User: The target is a DNA-directed RNA polymerase subunit alpha C-terminal domain-containing protein from Paraburkholderia.

Target sequence: MSAATIRPAQDIDVLCLPKQMTRRLRAHGITTVAELCAKRPADILAVTWFGPDTVREIREVLQTYGLDLRDIDTEAA

Starting nanobody, numbered sequentially: QVQLVESGGGLVQPRGSLRLSCAASGFTFDSSIMSWYRQAPGKEREMVSTIASLGLIINYSDSVKGRFTISRDNAKNTVYLHMNSLKPEDTAVYYCNAANYKINPWGQGTQVTVSS

All structures and binding effects here are computed, not measured.

What happens with S53D and L56Y together in the nanobody's CDR2?

Advisor: Binder Ser53 hydrogen-bonds to target Glu60, while binder Leu56 rests against target Asp53 and Glu57, with a backbone hydrogen bond to the latter. The pair is predicted to impair binding severely, leaving no reliable pose. An aspartate beside Glu60 could be repelled, though either replacement may be responsible.

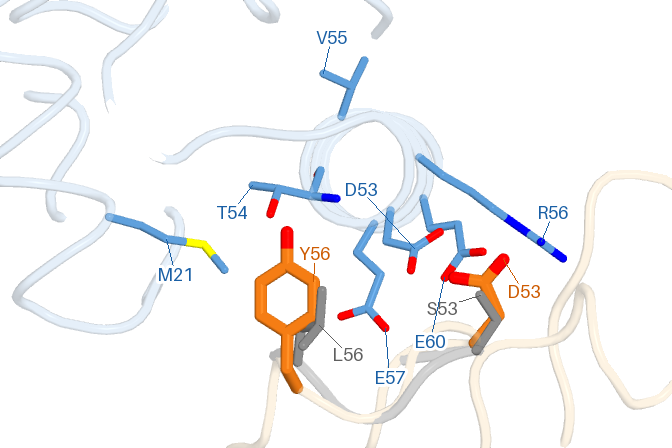
S53D and L56Y overlaid on the earlier pose near target Asp53, Glu57 and Glu60, with old side chains gray, new ones orange and target residues blue. Throughout, dashed lines are the polar contacts of just the one model drawn; the discussion ignores those that don't recur across predictions.

User: And S53T alone?

Advisor: Ser53 bonds to target Glu60 through both side chain and backbone. This variant ranks far lower and cannot be placed with confidence. Threonine keeps the hydroxyl, so its extra methyl may crowd the site or turn that hydroxyl away.

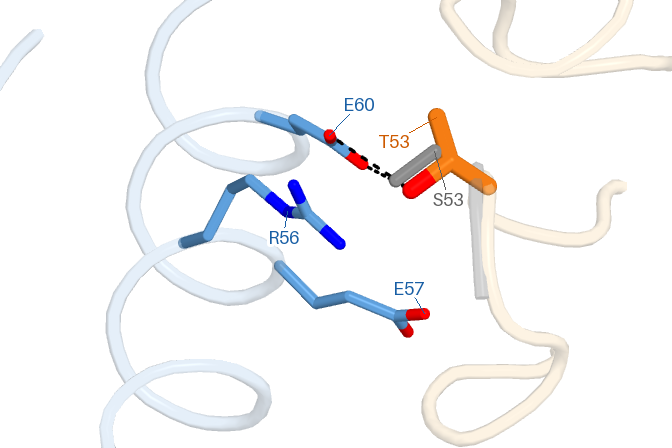
S53T beside target Arg56, Glu57 and Glu60.

User: What about A52V, L54I and L56K?

Advisor: All three original CDR2 residues touch target Glu57. Leu54 and Leu56 also reach Asp53, and Leu54 meets Arg56. Predicted affinity falls sharply, and no dependable pose emerges. Lysine might seem suited to this acidic patch, but its effect cannot be separated from those of the other two.

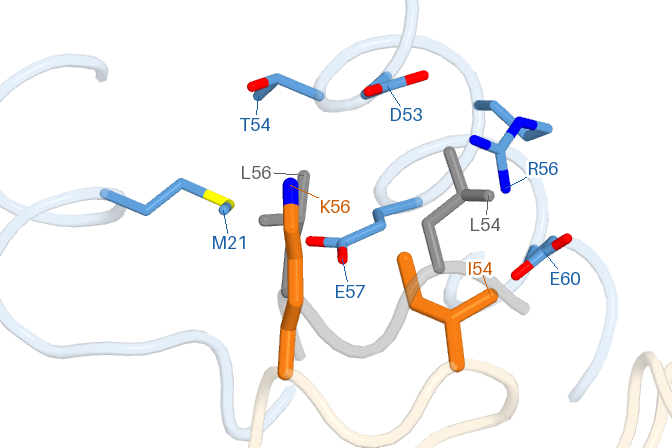
L54I and L56K near target Asp53, Arg56 and Glu57.

User: How does L54E fare?

Advisor: Leu54 lies across Asp53, Arg56 and Glu57 on the target helix. The modelled interaction gets much weaker, with no convincing arrangement of the partners. Glutamate could pair with the arginine, but it probably pays more for approaching two acids and giving up nonpolar packing.

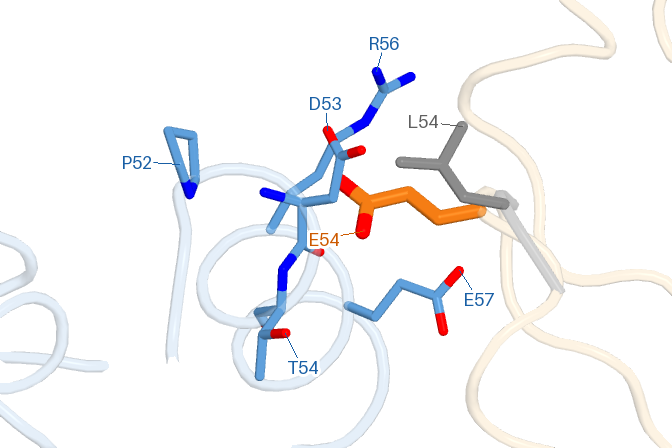
L54E superposed on the earlier pose, by target Asp53, Arg56 and Glu57.

User: What does I57P do?

Advisor: Binder Ile57 contacts the target's Leu17, Pro18, Met21, Glu57, Ile58 and Val61, and its backbone hydrogen-bonds to Glu57. The modelled interface deteriorates badly and the pose becomes uncertain. Proline lacks a backbone NH and has less reach, so it may sacrifice both that bond and the hydrophobic fit.

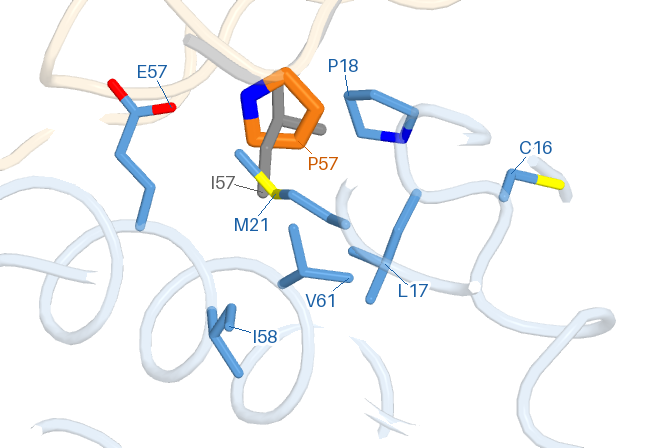
I57P set onto the earlier pose among target Leu17, Pro18, Met21, Glu57 and Val61.

User: What about L54F?

Advisor: Leu54 packs against target Asp53, Arg56 and Glu57, with a backbone bond to Glu57. Predicted affinity rises substantially, and this variant becomes the working design. Phe54 keeps the same partners and the same bond. The contacts alone do not explain the gain, but a flat ring may cover the aliphatic parts of those charged side chains better.

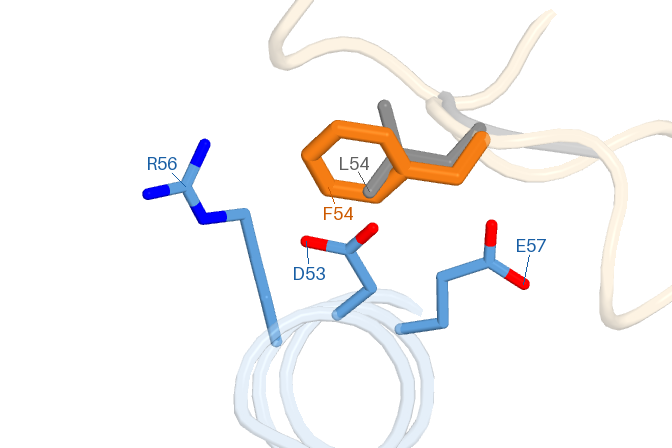
L54F against target Asp53, Arg56 and Glu57.

User: With Phe54 in place, how does I57M compare?

Advisor: Ile57 occupies the mostly nonpolar patch around target Pro18, Met21 and Val61. The variant ranks far below the working design and has no trustworthy pose. Methionine is hydrophobic too, which suggests that the site depends on isoleucine's compact, branched shape.

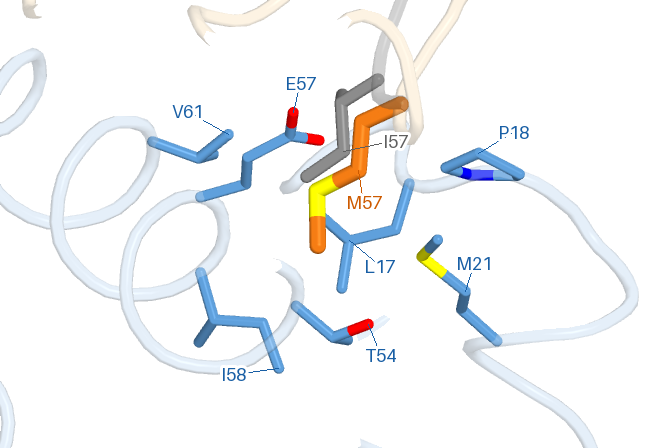
I57M near target Leu17, Pro18, Met21, Ile58 and Val61.

User: And A52V by itself?

Advisor: Binder Ala52 touches target Glu57. Valine is predicted to impair binding greatly, and the complex no longer settles into a clear pose. Branching right next to the backbone may push against the helix or distort CDR2.

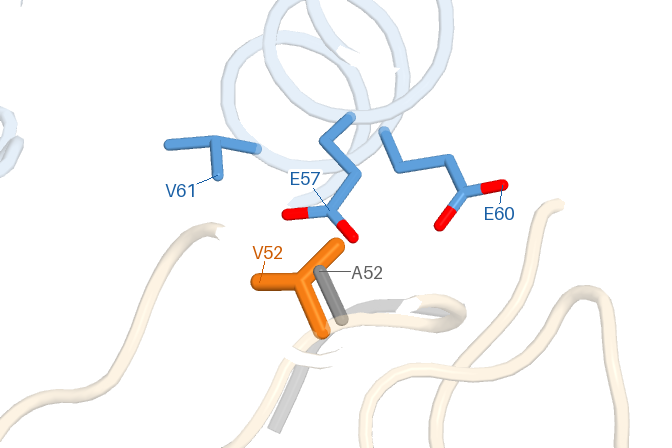
A52V facing target Glu57, Glu60 and Val61.

User: What happens with F54W and G55A?

Advisor: Phe54 covers target Asp53, Arg56 and Glu57, and both it and Gly55 make backbone bonds to Glu57. The modelled interaction weakens drastically, without a credible pose. Tryptophan may be too bulky, or the turn may need glycine; this pair cannot distinguish the two.

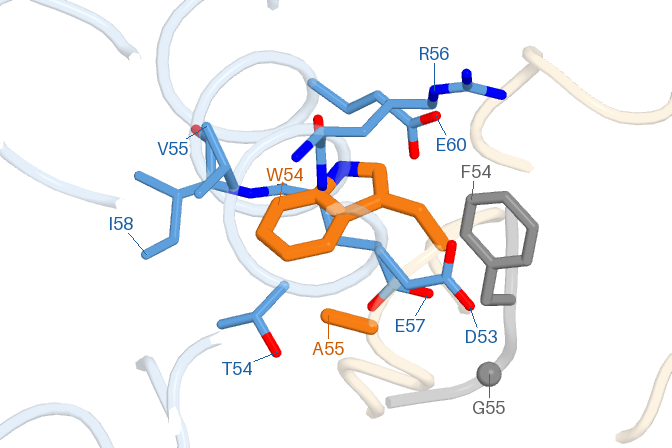
F54W and G55A overlaid on the earlier pose along target Asp53, Arg56 and Glu57.

User: How about A52I?

Advisor: Ala52 offers target Glu57 only a methyl group. With isoleucine, predicted affinity drops steeply and the placement is unreliable. Like valine, it branches at the beta carbon, supporting the idea that this shape fits poorly here.

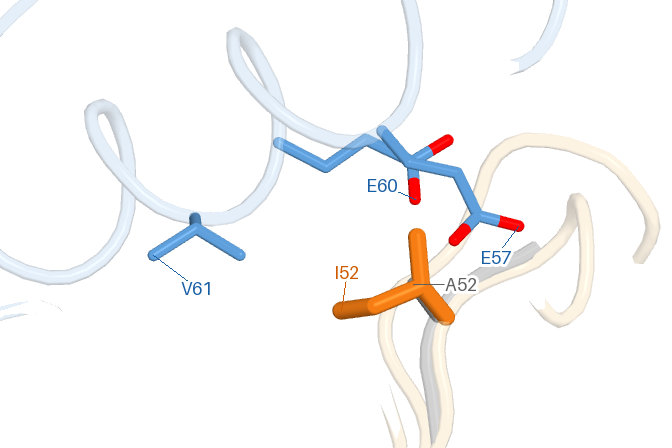
A52I superposed on the earlier pose beside target Glu57, Glu60 and Val61.

User: What do S31T and I57V do together?

Advisor: Ser31, in CDR1, only grazes target Glu60, whereas Ile57 is engaged throughout the nonpolar patch. The variant ranks much lower and yields no firm pose. Shortening residue 57 could leave a gap, making it the likelier cause, but neither replacement is isolated.

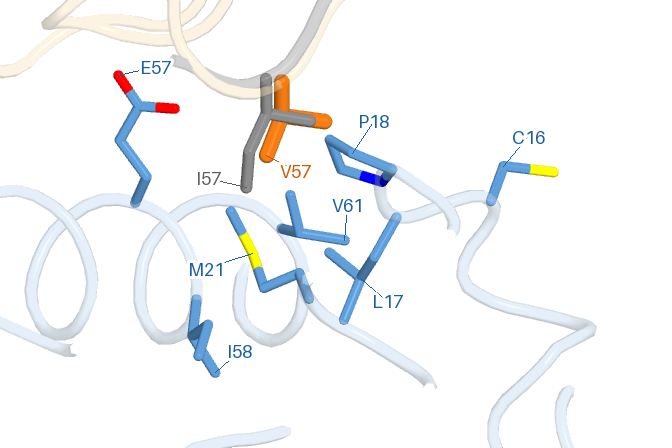
I57V among target Leu17, Pro18, Met21, Ile58 and Val61.

User: What about S31K, A99Y and I103L?

Advisor: Ser31 brushes target Glu60, and the CDR3 residues Ala99 and Ile103 make no lasting target contact. The modelled interface improves, so all three enter the working design. Lys31 now packs against target Arg56. Tyr99 lies on target Gln63 and Thr64 and hydrogen-bonds to the Gln63 backbone, while Leu103 remains unengaged. Covering more of the helix plausibly helps, although no single replacement can take the credit.

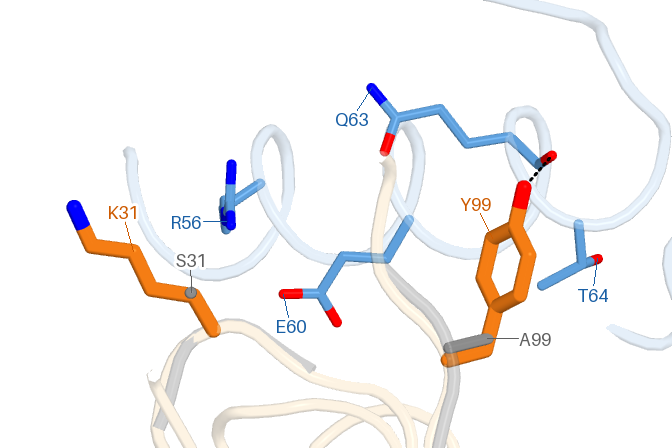
S31K and A99Y with target Arg56, Glu60, Gln63 and Thr64.

User: How do A52Y, L56K and I57F fare?

Advisor: Ala52 touches target Glu57, Leu56 now spans target Asp53, Thr54 and Glu57, and Ile57 fills the nonpolar patch. The trio is predicted to impair binding heavily, and no reliable pose remains. Two new rings might overcrowd the loop's contact surface, but the lysine could also contribute.

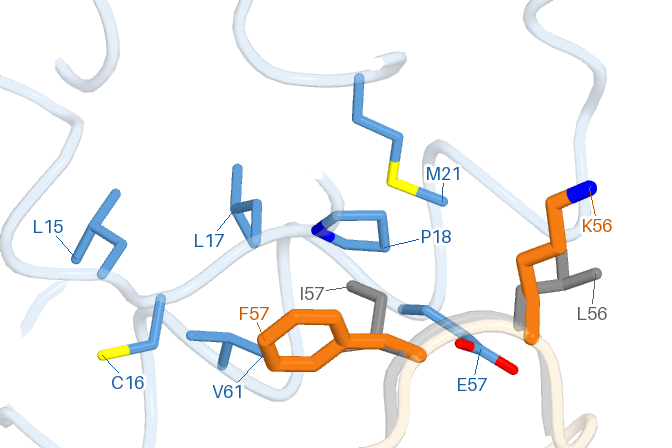
I57F and L56K set onto the earlier pose near target Pro18, Met21, Glu57 and Val61.

User: And G55T?

Advisor: Binder Gly55 makes a backbone hydrogen bond to target Glu57. The modelled interface deteriorates greatly, leaving the pose in doubt. Glycine may permit a tight turn that points several backbone NH groups at the carboxylate, and a side chain could disrupt it. That would also fit the earlier variant containing G55A.

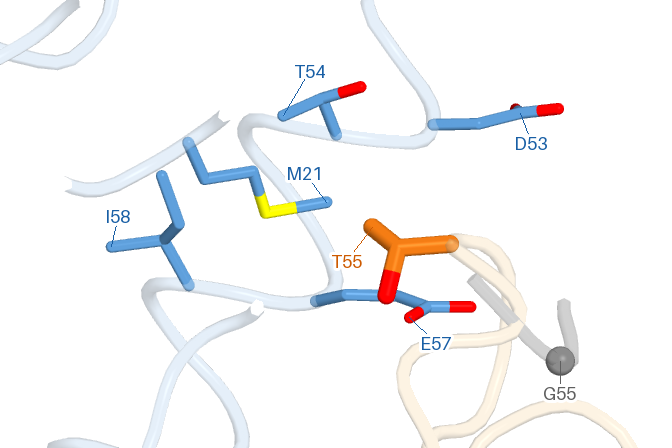
G55T overlaid on the earlier pose near target Asp53, Thr54 and Glu57.

User: What happens with L56Y, Y99H and Y101P?

Advisor: Leu56 contacts target Asp53, Thr54 and Glu57. In CDR3, Tyr99 engages target Gln63 and Thr64, and Tyr101 skims Gln63. Predicted affinity falls a long way. Tyr56 keeps Asp53 and Glu57 but loses Thr54, His99 retains only Thr64, and Pro101 makes no stable contact. Binder Lys31 also leaves Arg56, and binder Asn59 loses a hydrogen bond to the backbone of target Cys16. The interface seems to loosen broadly, with no one replacement clearly to blame.

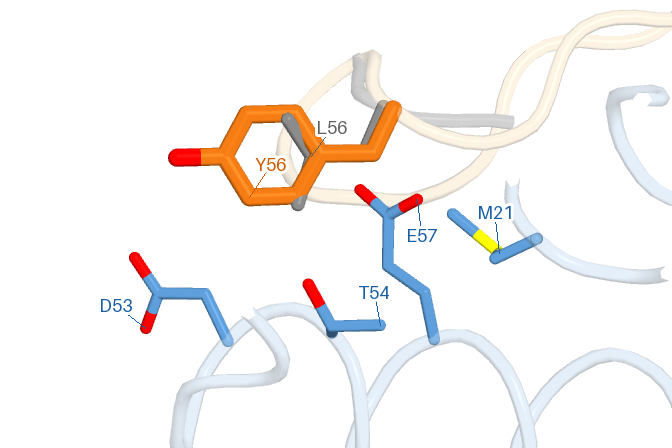
L56Y beside target Met21, Asp53, Thr54 and Glu57.

User: What about A52S with F54L?

Advisor: Ala52 and Phe54 both touch target Glu57, and the ring also covers Asp53 and Arg56. This variant ranks far lower, with no well-defined pose. Restoring leucine undoes an earlier predicted gain, which probably explains part of the loss; serine's share is unknown.

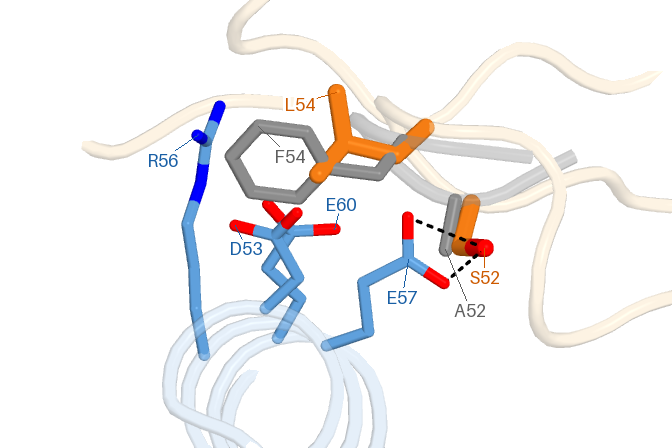
F54L and A52S near target Asp53, Arg56, Glu57 and Glu60.

User: How do A52H and Y101L compare?

Advisor: Ala52 contacts only target Glu57, and Tyr101 makes a glancing contact with target Gln63. The modelled interaction gets stronger, and the working design takes both replacements. His52 packs against Glu57, Glu60 and Val61 and hydrogen-bonds to Glu60, while Leu101 settles against Gln63. Binder Ile57 gives up its contacts with target Leu17 and Ile58.

Position 52 can therefore hold a larger residue. Histidine may suit it by being unbranched at the beta carbon and offering a donor to an acid, though Leu101 may share in the gain.

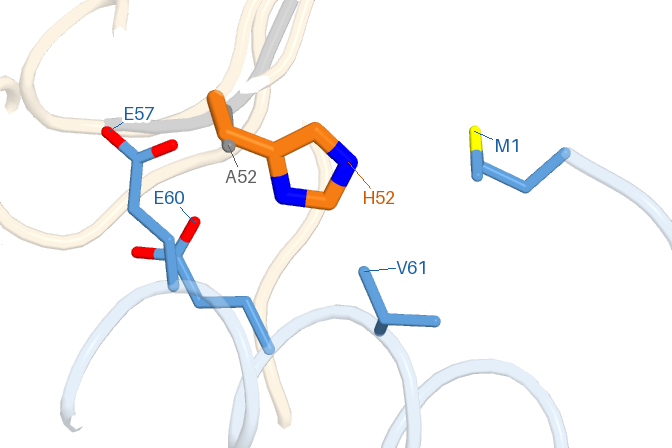
A52H with target Glu57, Glu60 and Val61.

User: What does K31Y do?

Advisor: Binder Lys31 packs against target Arg56 and makes a backbone hydrogen bond to it. The replacement is predicted to impair binding strongly. Tyr31 keeps both interactions, so the contacts do not account for the result. Losing a positive charge near an acidic helix is one possibility.

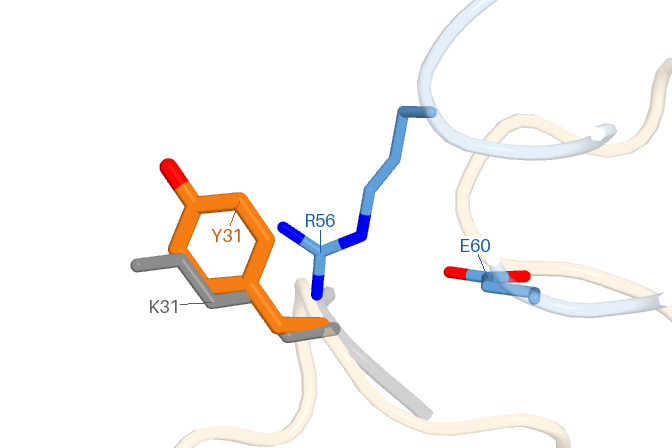
K31Y near target Arg56 and Glu60.

User: And I57Y with Y99R?

Advisor: Binder Ile57 now touches target Pro18, Met21 and Glu57, and Tyr99 rests on target Thr64. The modelled interface deteriorates sharply, with no dependable pose. Tyrosine may be too large for the site at 57, but the arginine's effect cannot be separated out.

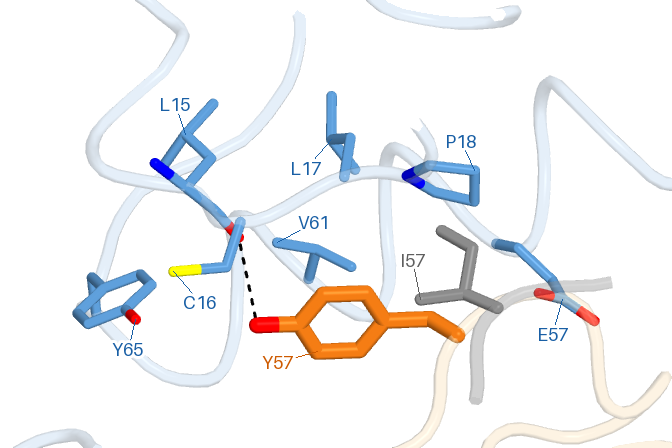
I57Y superposed on the earlier pose near target Leu17, Pro18, Glu57 and Val61.

User: Which design ranks highest overall?

Advisor: The working design carrying S31K, A52H, L54F, A99Y, Y101L and I103L. It ranks far above the starting nanobody, and its interface is predicted with confidence.

Its sequence is: QVQLVESGGGLVQPRGSLRLSCAASGFTFDKSIMSWYRQAPGKEREMVSTIHSFGLIINYSDSVKGRFTISRDNAKNTVYLHMNSLKPEDTAVYYCNAYNLKLNPWGQGTQVTVSS

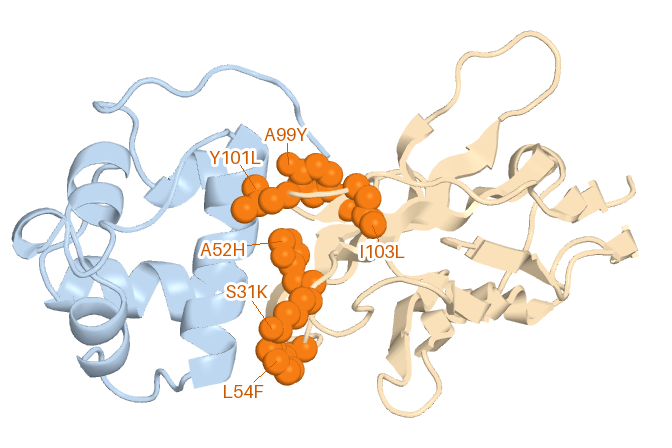
The whole final complex, with the target pale blue, the binder pale orange and side chains that differ from the start as orange spheres.

User: What does this target want from a binder?

Advisor: The predictions favor a CDR2 closely fitted to the target helix that runs through Asp53, Arg56, Glu57 and Glu60. Target Glu57 is the hub, receiving backbone hydrogen bonds from binder residues 54 through 57, with glycine preferred at 55. Target Glu60 takes hydrogen bonds from the binder's Ser53 and His52.

Despite the helix's charge, nonpolar packing matters. Phenylalanine at binder position 54 is the one predicted gain traced to a single replacement. Isoleucine at 57 suits the patch around target Pro18 and Met21, and every variant altering it ranks far lower. Leucine at 56 covers target Asp53 and Thr54, although it is never replaced alone.

At the edges, the predictions prefer lysine over tyrosine at binder position 31, beside target Arg56. Binder Tyr99 and Leu101 extend the interface to target Thr64 and Gln63, but their individual value is uncertain.

The models argue against beta-branched residues at binder positions 52, 53 and 55, an acid at 54, and proline or methionine at 57. Even conservative replacements in this loop can carry a large predicted cost.